Reading an antibody interface with a UPF0033 domain protein

A lone cysteine sits where a loop runs into a helix, with charged residues on one side and hydrophobic ones on the other. It marks the site considered here on the target, a UPF0033 domain-containing protein from Acetobacteraceae. All structures and outcomes below are computed, and none comes from an experiment.

Target sequence: MNDALMPEQHNGTSATALDITAEKCPMTFVRTRLALDVLAPGGLLAVRLMGEEPHRNVSRSARALGHSIVADTPQPDGSVVLTIRKKEASPTPA

Starting antibody Fv: VH: EVQLVQSGAEVKKPGSSVKVSCKASGGNFRYNAFSWVRQAPGQGLEWMGAIKPIWGKINYAQKFQGRVTITADESTSTAYMELSSLRSEDTAVYYCARRELDRPQIVYWGQGTLVTVSS VL: NFMLTQPHSVSESPGKTVTISCTRSSGRISNYYVQWYQQRPGSAPTTVIYEDTKRPSGVPDRFSGSIDSSSNSASLTISGLKTEDEADYYCQSSPIQEPKMVFGGGTKLTVL

Folding the sequences together gives this model.
């Protein structure tokens, strides 16, 4: 069931959307990482999450993998949209 | 149909090593987490470590750090656990346990491998 | 780090209902998924509850799981007890540092 991966606009560029507001740890980051794995290098993932623990864990873990957090936008319902840029590919060895 | 078949029982001398295999069928091996869990006679379940083949991520319980090696071979759909410097307290049934990385988070268990460490 | 505490044993008569508790020592239990495993004598564990309350295919609906945030505990409830339910039962949860599995100490269910 992968219908949570949908395009979403972010600063005029398209981002893949993922909603994990109903997930608990460790599934919050597991689902985020699986979504990042299928993105092209430099691609954007917009993760909607709920709660301080998922916010901290997803942010910390994405950075630990070399990705960057390019936006962190609170929502009226108490959720947060965390926009993650997938790291660029390392040069491919010959 | 998810199945896990482990290697047969082993009798080992103190100070030696044992390597237990866990062959998975069904599902997608690469997208699973494989844990090793042991159970000494009359005791509860004790997590030893895990591997996630897709990410090459291996985690060990601190108690076993330095004595346990966990690996996976995607070409044969087999996870392995090797425990070294065996002592009598390592006598236990060793289980592999697998789950999907994504939903549903159902854990499936191998049949167990008895390892007996005696002089 | 945290511990899961279960009663050492419970017993009840056939046809009755039993509840096995699983209390988490630190961190909110509602923030993490809880699994329950049944282990009959001489057998490997099998999953009877996953993701707090869900049953795998083939597990009777007389098995149910619940979470109580106020007591920071999970419960496995088995109604309509049968003699074949006599087994050890383990709860399990994970810390943020997936994929570690933390097990409760196990509860021996006797059906008298």
């Amino acid at each position: 069931m992968n219908d949570a991966l949908m395009p979403e606009q972010h600063n005029g560029t398209s981002a893949t959307a993922l909603d994990i507001t109903a997930e608990k740890c460790p599934m919050t980051f597991v689902r985020t990482r699986l979504a990042l794995d299928v993105l092209a290098p430099g691609g954007l993932l917009a993760v909607r999450l709920m709660g301080e623990e998922p916010h901290r864990n997803v942010s910390r873990s994405a950075r630990a993998l070399g990705h960057s957090i390019v936006a962190d936008t609170p929502q009226p319902d108490g959720s947060v949209v965390l926009t993650i840029r997938k790291k660029e590919a390392s040069p491919t060895p010959a | 149909e998810v199945q896990l078949v482990q290697s047969g029982a082993e009798v080992k001398k103190p100070g030696s090593s044992v390597k237990v295999s866990c062959k998975a069928s069904g599902g997608n091996f690469r997208y699973n987490a494989f844990s090793w869990v042991r159970q000494a006679p009359g005791q509860g379940l004790e997590w030893m470590g895990a591997i996630k083949p897709i990410w090459g991520k291996i985690n060990y319980a601190q108690k076993f750090q330095g004595r346990v090696t966990i690996t996976a071979d995607e070409s044969t759909s087999t996870a392995y656990m090797e425990l070294s410097s065996l002592r009598s307290e390592d006598t236990a049934v060793y289980y592999c346990a697998r789950r999907e990385l994504d939903r549903p988070q159902i854990v499936y268990w191998g049949q167990g491998t008895l390892v007996t460490v005696s002089s | 780090n945290f511990m899961l505490t279960q009663p050492h044993s419970v017993s009840e008569s056939p046809g009755k209902t039993v509840t096995i508790s699983c209390t988490r020592s630190s961190g909110r239990i509602s923030n993490y998924y809880v699994q329950w495993y049944q282990q009959r004598p001489g057998s490997a564990p099998t999953t009877v509850i996953y993701e707090d309350t869900k049953r795998p295919s083939g597990v009777p609906d007389r098995f149910s799981g619940s979470i109580d945030s106020s007591s920071n505990s999970a419960s496995l409830t088995i109604s309509g007890l049968k003699t074949e339910d006599e087994a050890d039962y383990y709860c399990q949860s994970s810390p943020i540092q997936e994929p570690k599995m933390v097990f409760g100490g196990g509860t021996k269910l006797t059906v008298l």

Residues are numbered sequentially along each chain. Each mutant is compared with the reference, the best design so far, which at first is the starting antibody.

Heavy-chain Arg103, in CDR-H3, forms a salt bridge with target Glu23. What happens with Arg103→Ile?

Prediction: Predicted binding is essentially unchanged, and the reference stays. The isoleucine rests against target Arg31. Heavy-chain Trp55 and Leu101 gain contact with target Val30, and light-chain Tyr33 hydrogen-bonds to the backbone of target Ala22. These gains may offset the lost salt bridge.

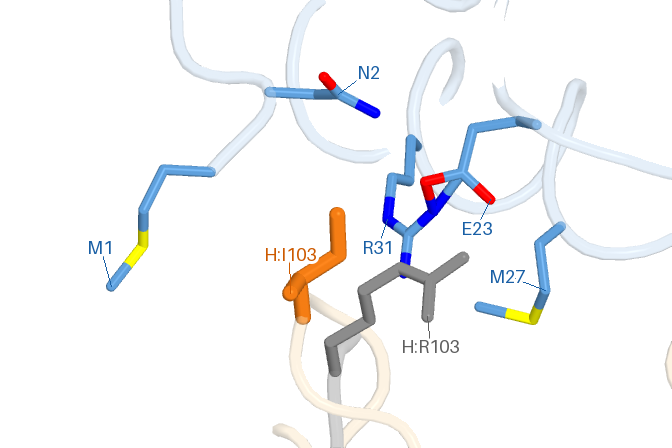
Heavy-chain Arg103→Ile, with the old side chain gray, the new one orange, and target residues including Glu23, Met27 and Arg31 blue. Dashes in these pictures mark polar contacts in a single prediction; the text counts only contacts that most of the models share.

Light-chain Asp52, in CDR-L2, makes a salt bridge with target Lys24. How does Asp52→Trp fare?

Prediction: The mutation is predicted to impair binding severely and is dropped. The tryptophan cannot be placed reliably. Losing the charge pair is a likely cost, and the bulky ring may be hard to accommodate.

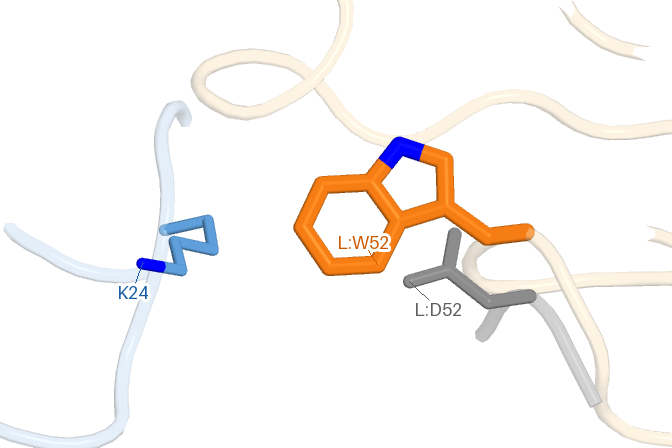
Light-chain Asp52→Trp with target Lys24.

In CDR-L1, light-chain Tyr32 lies against target Cys25 and hydrogen-bonds to Glu53. What follows from Tyr32→Leu?

Prediction: The predicted effect is neutral, so tyrosine stays. Both contacts give way to a backbone hydrogen bond with target Lys24. Light-chain Ile96 now meets target Cys25 and heavy-chain Asp102 meets target Arg31, while light-chain Glu98 leaves target Pro26. The rearrangements appear to balance.

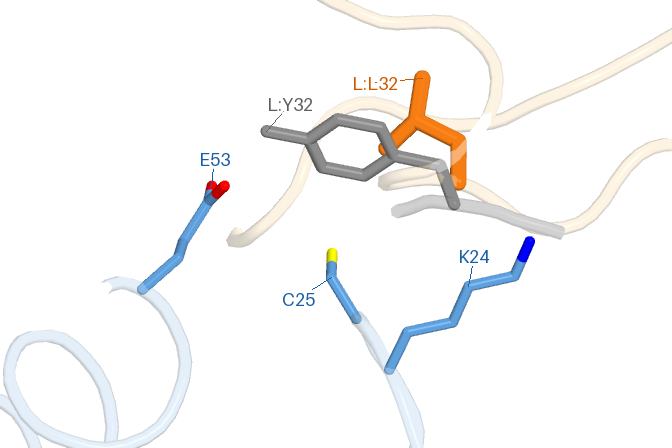
Light-chain Tyr32→Leu with target Lys24, Cys25 and Glu53.

Heavy-chain Tyr31, in CDR-H1, leans on target Leu34. What does removing its hydroxyl through Tyr31→Phe do?

Prediction: Predicted binding is about the same, and the reference stands. Phenylalanine keeps no consistent contact with the target, which suggests that this particular touch on Leu34 contributes little.

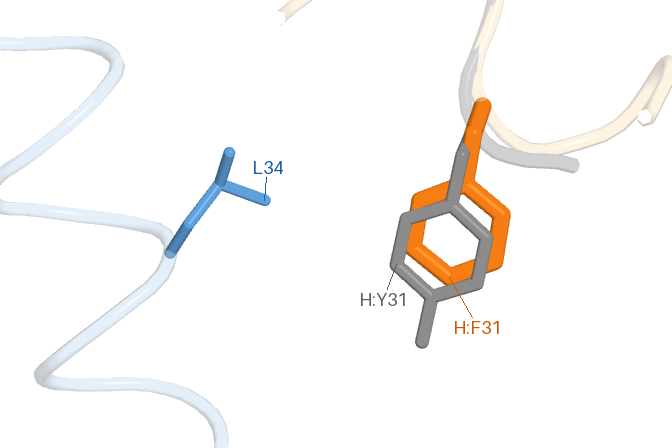
Heavy-chain Tyr31→Phe with target Leu34.

Heavy-chain Trp55, in CDR-H2, covers Arg33 and Leu34 on the target helix and hydrogen-bonds to Asp37. What comes of a different aromatic ring, Trp55→Tyr?

Prediction: Predicted binding is reduced, so tryptophan remains. The tyrosine's position is uncertain, leaving no dependable contacts to interpret. Its smaller ring may be unable to reproduce the indole's combination of a broad face and a well-placed hydrogen-bond donor.

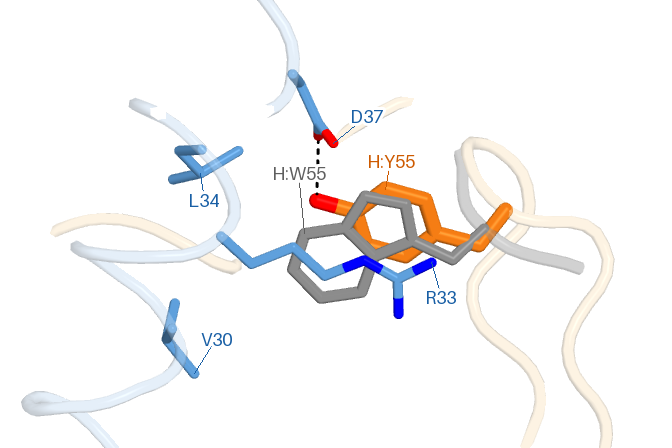
Heavy-chain Trp55→Tyr with target Val30, Arg33, Leu34 and Asp37.

Light-chain Ile96, in CDR-L3, sits against target Glu53 and Asn57. Which way does Ile96→Ser go?

Prediction: It is predicted to improve binding, and this mutant becomes the reference. Serine hydrogen-bonds to target Glu53, and light-chain Tyr33 gains a backbone-to-backbone hydrogen bond with target Cys25. A small hydroxyl side chain probably suits this polar patch better than a branched hydrocarbon, and it may let the neighbouring loop settle.

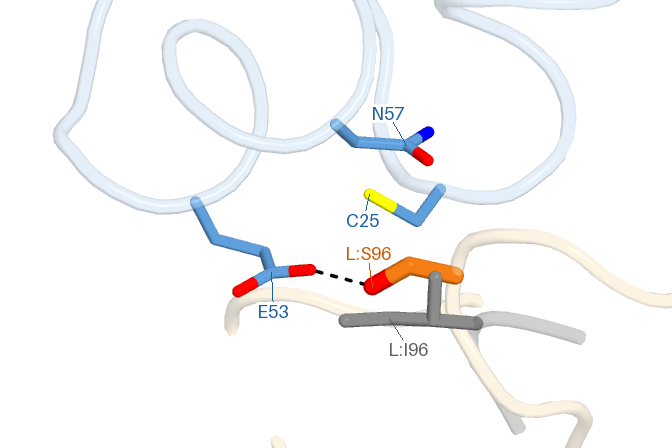
Light-chain Ile96→Ser with target Cys25, Glu53 and Asn57.

Heavy-chain Ile54, in CDR-H2, only grazes target Asp37. What about the longer, more flexible side chain of Ile54→Met?

Prediction: There is no appreciable change in predicted binding, and isoleucine is retained. Methionine reaches target Leu34, but the antibody already contacts that residue, so further coverage may add little.

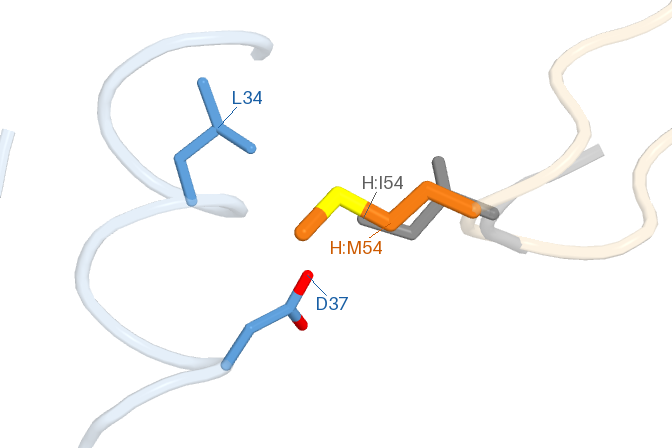
Heavy-chain Ile54→Met with target Leu34 and Asp37.

In CDR-H3, heavy-chain Gln105 rests on target Met27. What should we expect from Gln105→Tyr?

Prediction: The predicted effect is strongly positive, making this the new reference. Tyrosine spans target Pro26 and Met27, and its flat ring plausibly fits these hydrophobic residues better than a polar amide does. Light-chain Tyr33 also gains packing against target Glu23. Light-chain Glu51 ends up near that same glutamate, but any repulsion is apparently outweighed.

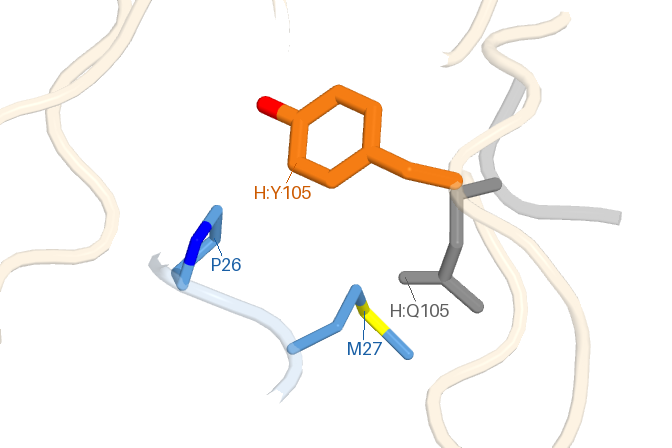
Heavy-chain Gln105→Tyr with target Pro26 and Met27.

Light-chain Gln97, in CDR-L3, lies alongside target Arg60. What does a ring do here, in Gln97→Phe?

Prediction: Predicted binding is greatly reduced, and the mutation is set aside. Phenylalanine loses target Arg60 and merely brushes Asn57. Light-chain Ser94 comes off target Pro26, although heavy-chain Asp102 gains target Leu34 and light-chain Glu51 no longer sits near target Glu23. A hydrophobic ring in these polar surroundings may disturb how CDR-L3 is seated.

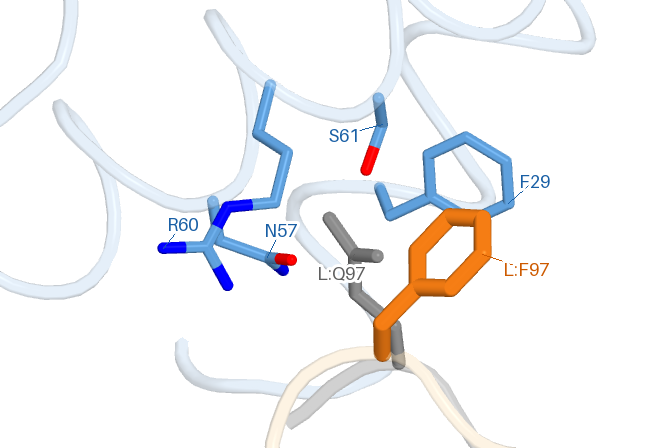
Light-chain Gln97→Phe with target Phe29, Asn57, Arg60 and Ser61.

Light-chain Asp52 still pairs with target Lys24 in the reference. How does Asp52→Tyr compare?

Prediction: The predicted effect is negative, so aspartate stays. Tyrosine packs against the lysine, but the salt bridge is gone. Together with the tryptophan mutant, this suggests that aromatic surface is a poor substitute for negative charge here.

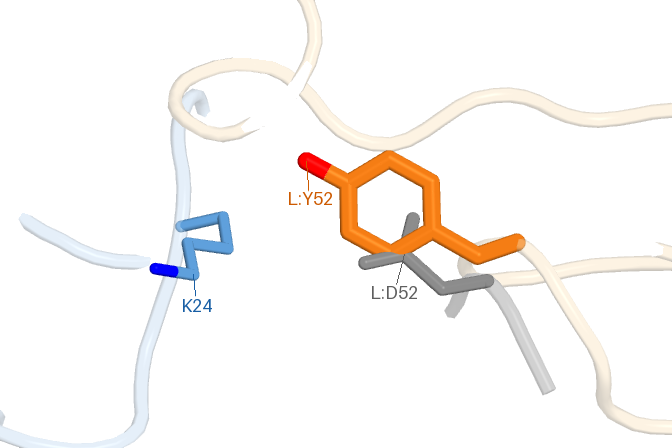
Light-chain Asp52→Tyr with target Lys24.

Heavy-chain Lys52, in CDR-H2, makes no lasting contact with the target. What is the effect of Lys52→Ile?

Prediction: Predicted binding is improved, and the mutant takes over as the reference. Isoleucine makes no lasting contact either, but nearby heavy-chain Trp55 now also reaches target Phe29. The benefit may be indirect, with isoleucine shaping the loop that presents the tryptophan.

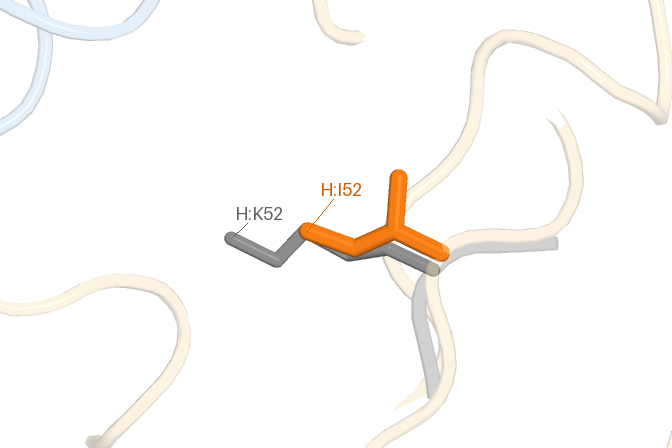
Heavy-chain Lys52→Ile, with no target residue near enough to be drawn.

Heavy-chain Asn32, in CDR-H1, likewise has no regular partner on the target. Where does Asn32→Ser lead?

Prediction: Predicted binding is effectively unchanged, and asparagine is kept. Serine finds no partner either, so this exchange of small polar residues probably leaves the interface alone.

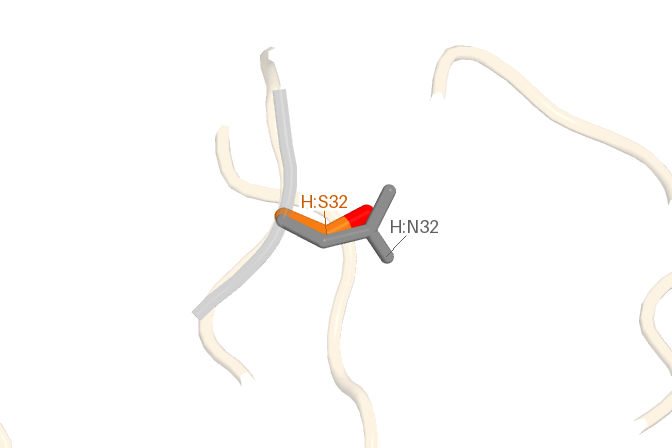
Heavy-chain Asn32→Ser, with no target residue close enough to show.

Heavy-chain Trp55 now lies across target Phe29, Val30, Arg33 and Leu34 and keeps its hydrogen bond to Asp37. What happens with Trp55→Ser?

Prediction: This mutation is predicted to impair binding greatly and is not carried forward. Serine only skims target Arg33, and both the broad packing and the hydrogen bond disappear. As with tyrosine, the likely lesson is that this stretch of helix favors the indole's size and shape.

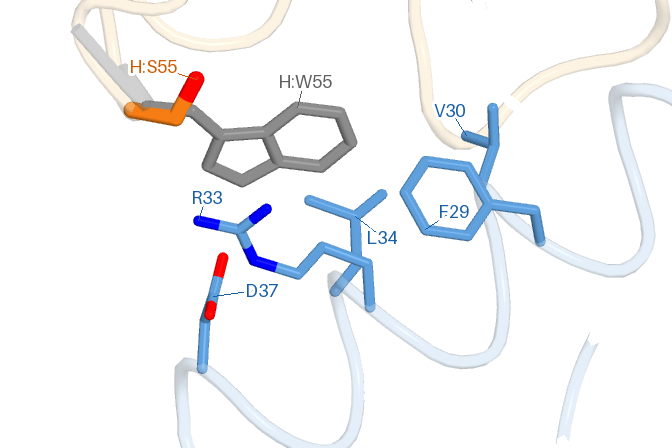
Heavy-chain Trp55→Ser with target Phe29, Val30, Arg33, Leu34 and Asp37.

Heavy-chain Leu101, in CDR-H3, touches target Val30. How does a switch to its isomer, Leu101→Ile, turn out?

Prediction: Predicted binding is reduced, and leucine remains. Isoleucine contacts target Leu34 in place of Val30. Since the two side chains are alike in size and hydrophobicity, the branch nearer the backbone probably spoils the fit.

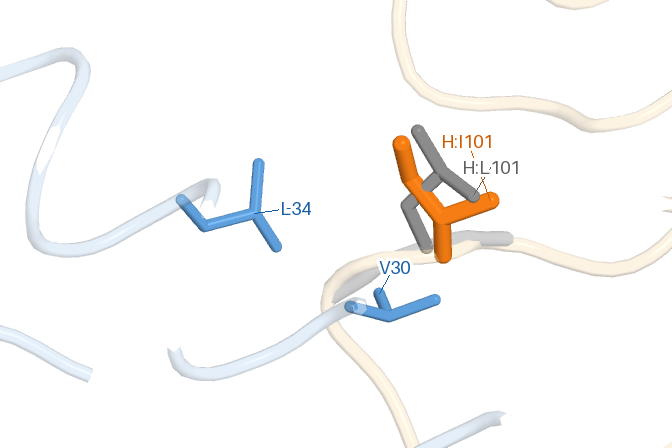
Heavy-chain Leu101→Ile with target Val30 and Leu34.

Its neighbour, heavy-chain Asp102, makes only glancing contact with target Leu34. What does Asp102→Leu bring?

Prediction: The predicted effect is neutral, and the reference holds. Leucine does settle against target Leu34, but as with methionine at heavy-chain position 54, added contact there seems to bring little.

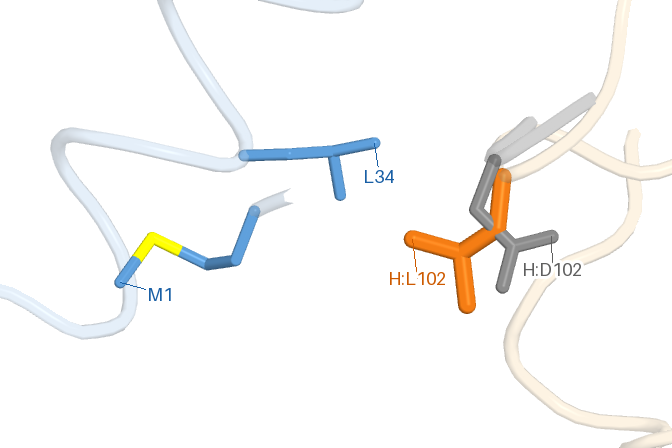
Heavy-chain Asp102→Leu with target Met1 and Leu34.

The best design overall carries light-chain Ile96→Ser, heavy-chain Gln105→Tyr and heavy-chain Lys52→Ile. Its predicted binding is greatly improved over the start, and its interface is modelled with confidence.

Final antibody Fv: VH: EVQLVQSGAEVKKPGSSVKVSCKASGGNFRYNAFSWVRQAPGQGLEWMGAIIPIWGKINYAQKFQGRVTITADESTSTAYMELSSLRSEDTAVYYCARRELDRPYIVYWGQGTLVTVSS VL: NFMLTQPHSVSESPGKTVTISCTRSSGRISNYYVQWYQQRPGSAPTTVIYEDTKRPSGVPDRFSGSIDSSSNSASLTISGLKTEDEADYYCQSSPSQEPKMVFGGGTKLTVL

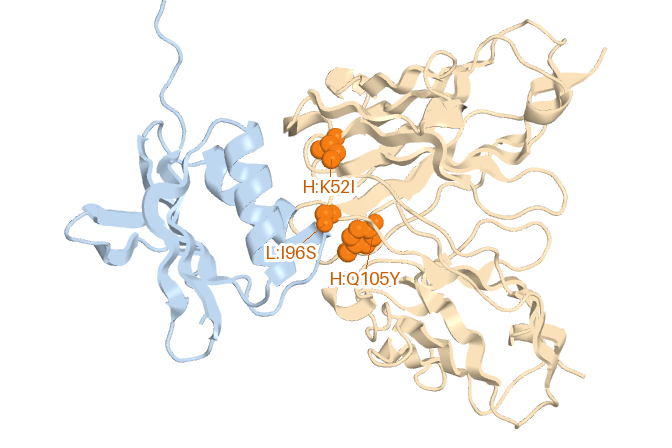
The whole final complex, with the target pale blue, the antibody pale orange, and side chains that differ from the start as orange spheres.

What, then, does this target want from a binder? Along its helix, the predictions favor hydrophobic side chains of particular shapes. Heavy-chain Tyr105 covers target Pro26 and Met27, and heavy-chain Leu101 meets target Val30. Heavy-chain Trp55 spreads over target Phe29, Val30, Arg33 and Leu34 while hydrogen-bonding to Asp37, perhaps helped by isoleucine at heavy-chain position 52.

Around the target's loop and polar patch, the predictions favor matching charges and hydrogen bonds: an acidic light-chain Asp52 opposite target Lys24, and a small, polar light-chain Ser96 beside target Glu53. Light-chain Tyr33 contacts the target from Glu23 to Cys25 and at Met27, though no mutant tests it. Heavy-chain positions 31, 32, 54, 102 and 103 and light-chain position 32 tolerate the replacements tried, without predicted gain.

The predictions argue against shrinking heavy-chain Trp55, moving the branch of heavy-chain Leu101, or putting aromatic rings in place of light-chain Asp52 or Gln97. They favor rings where the target offers hydrophobic surface, and polar side chains at these charged and polar contacts.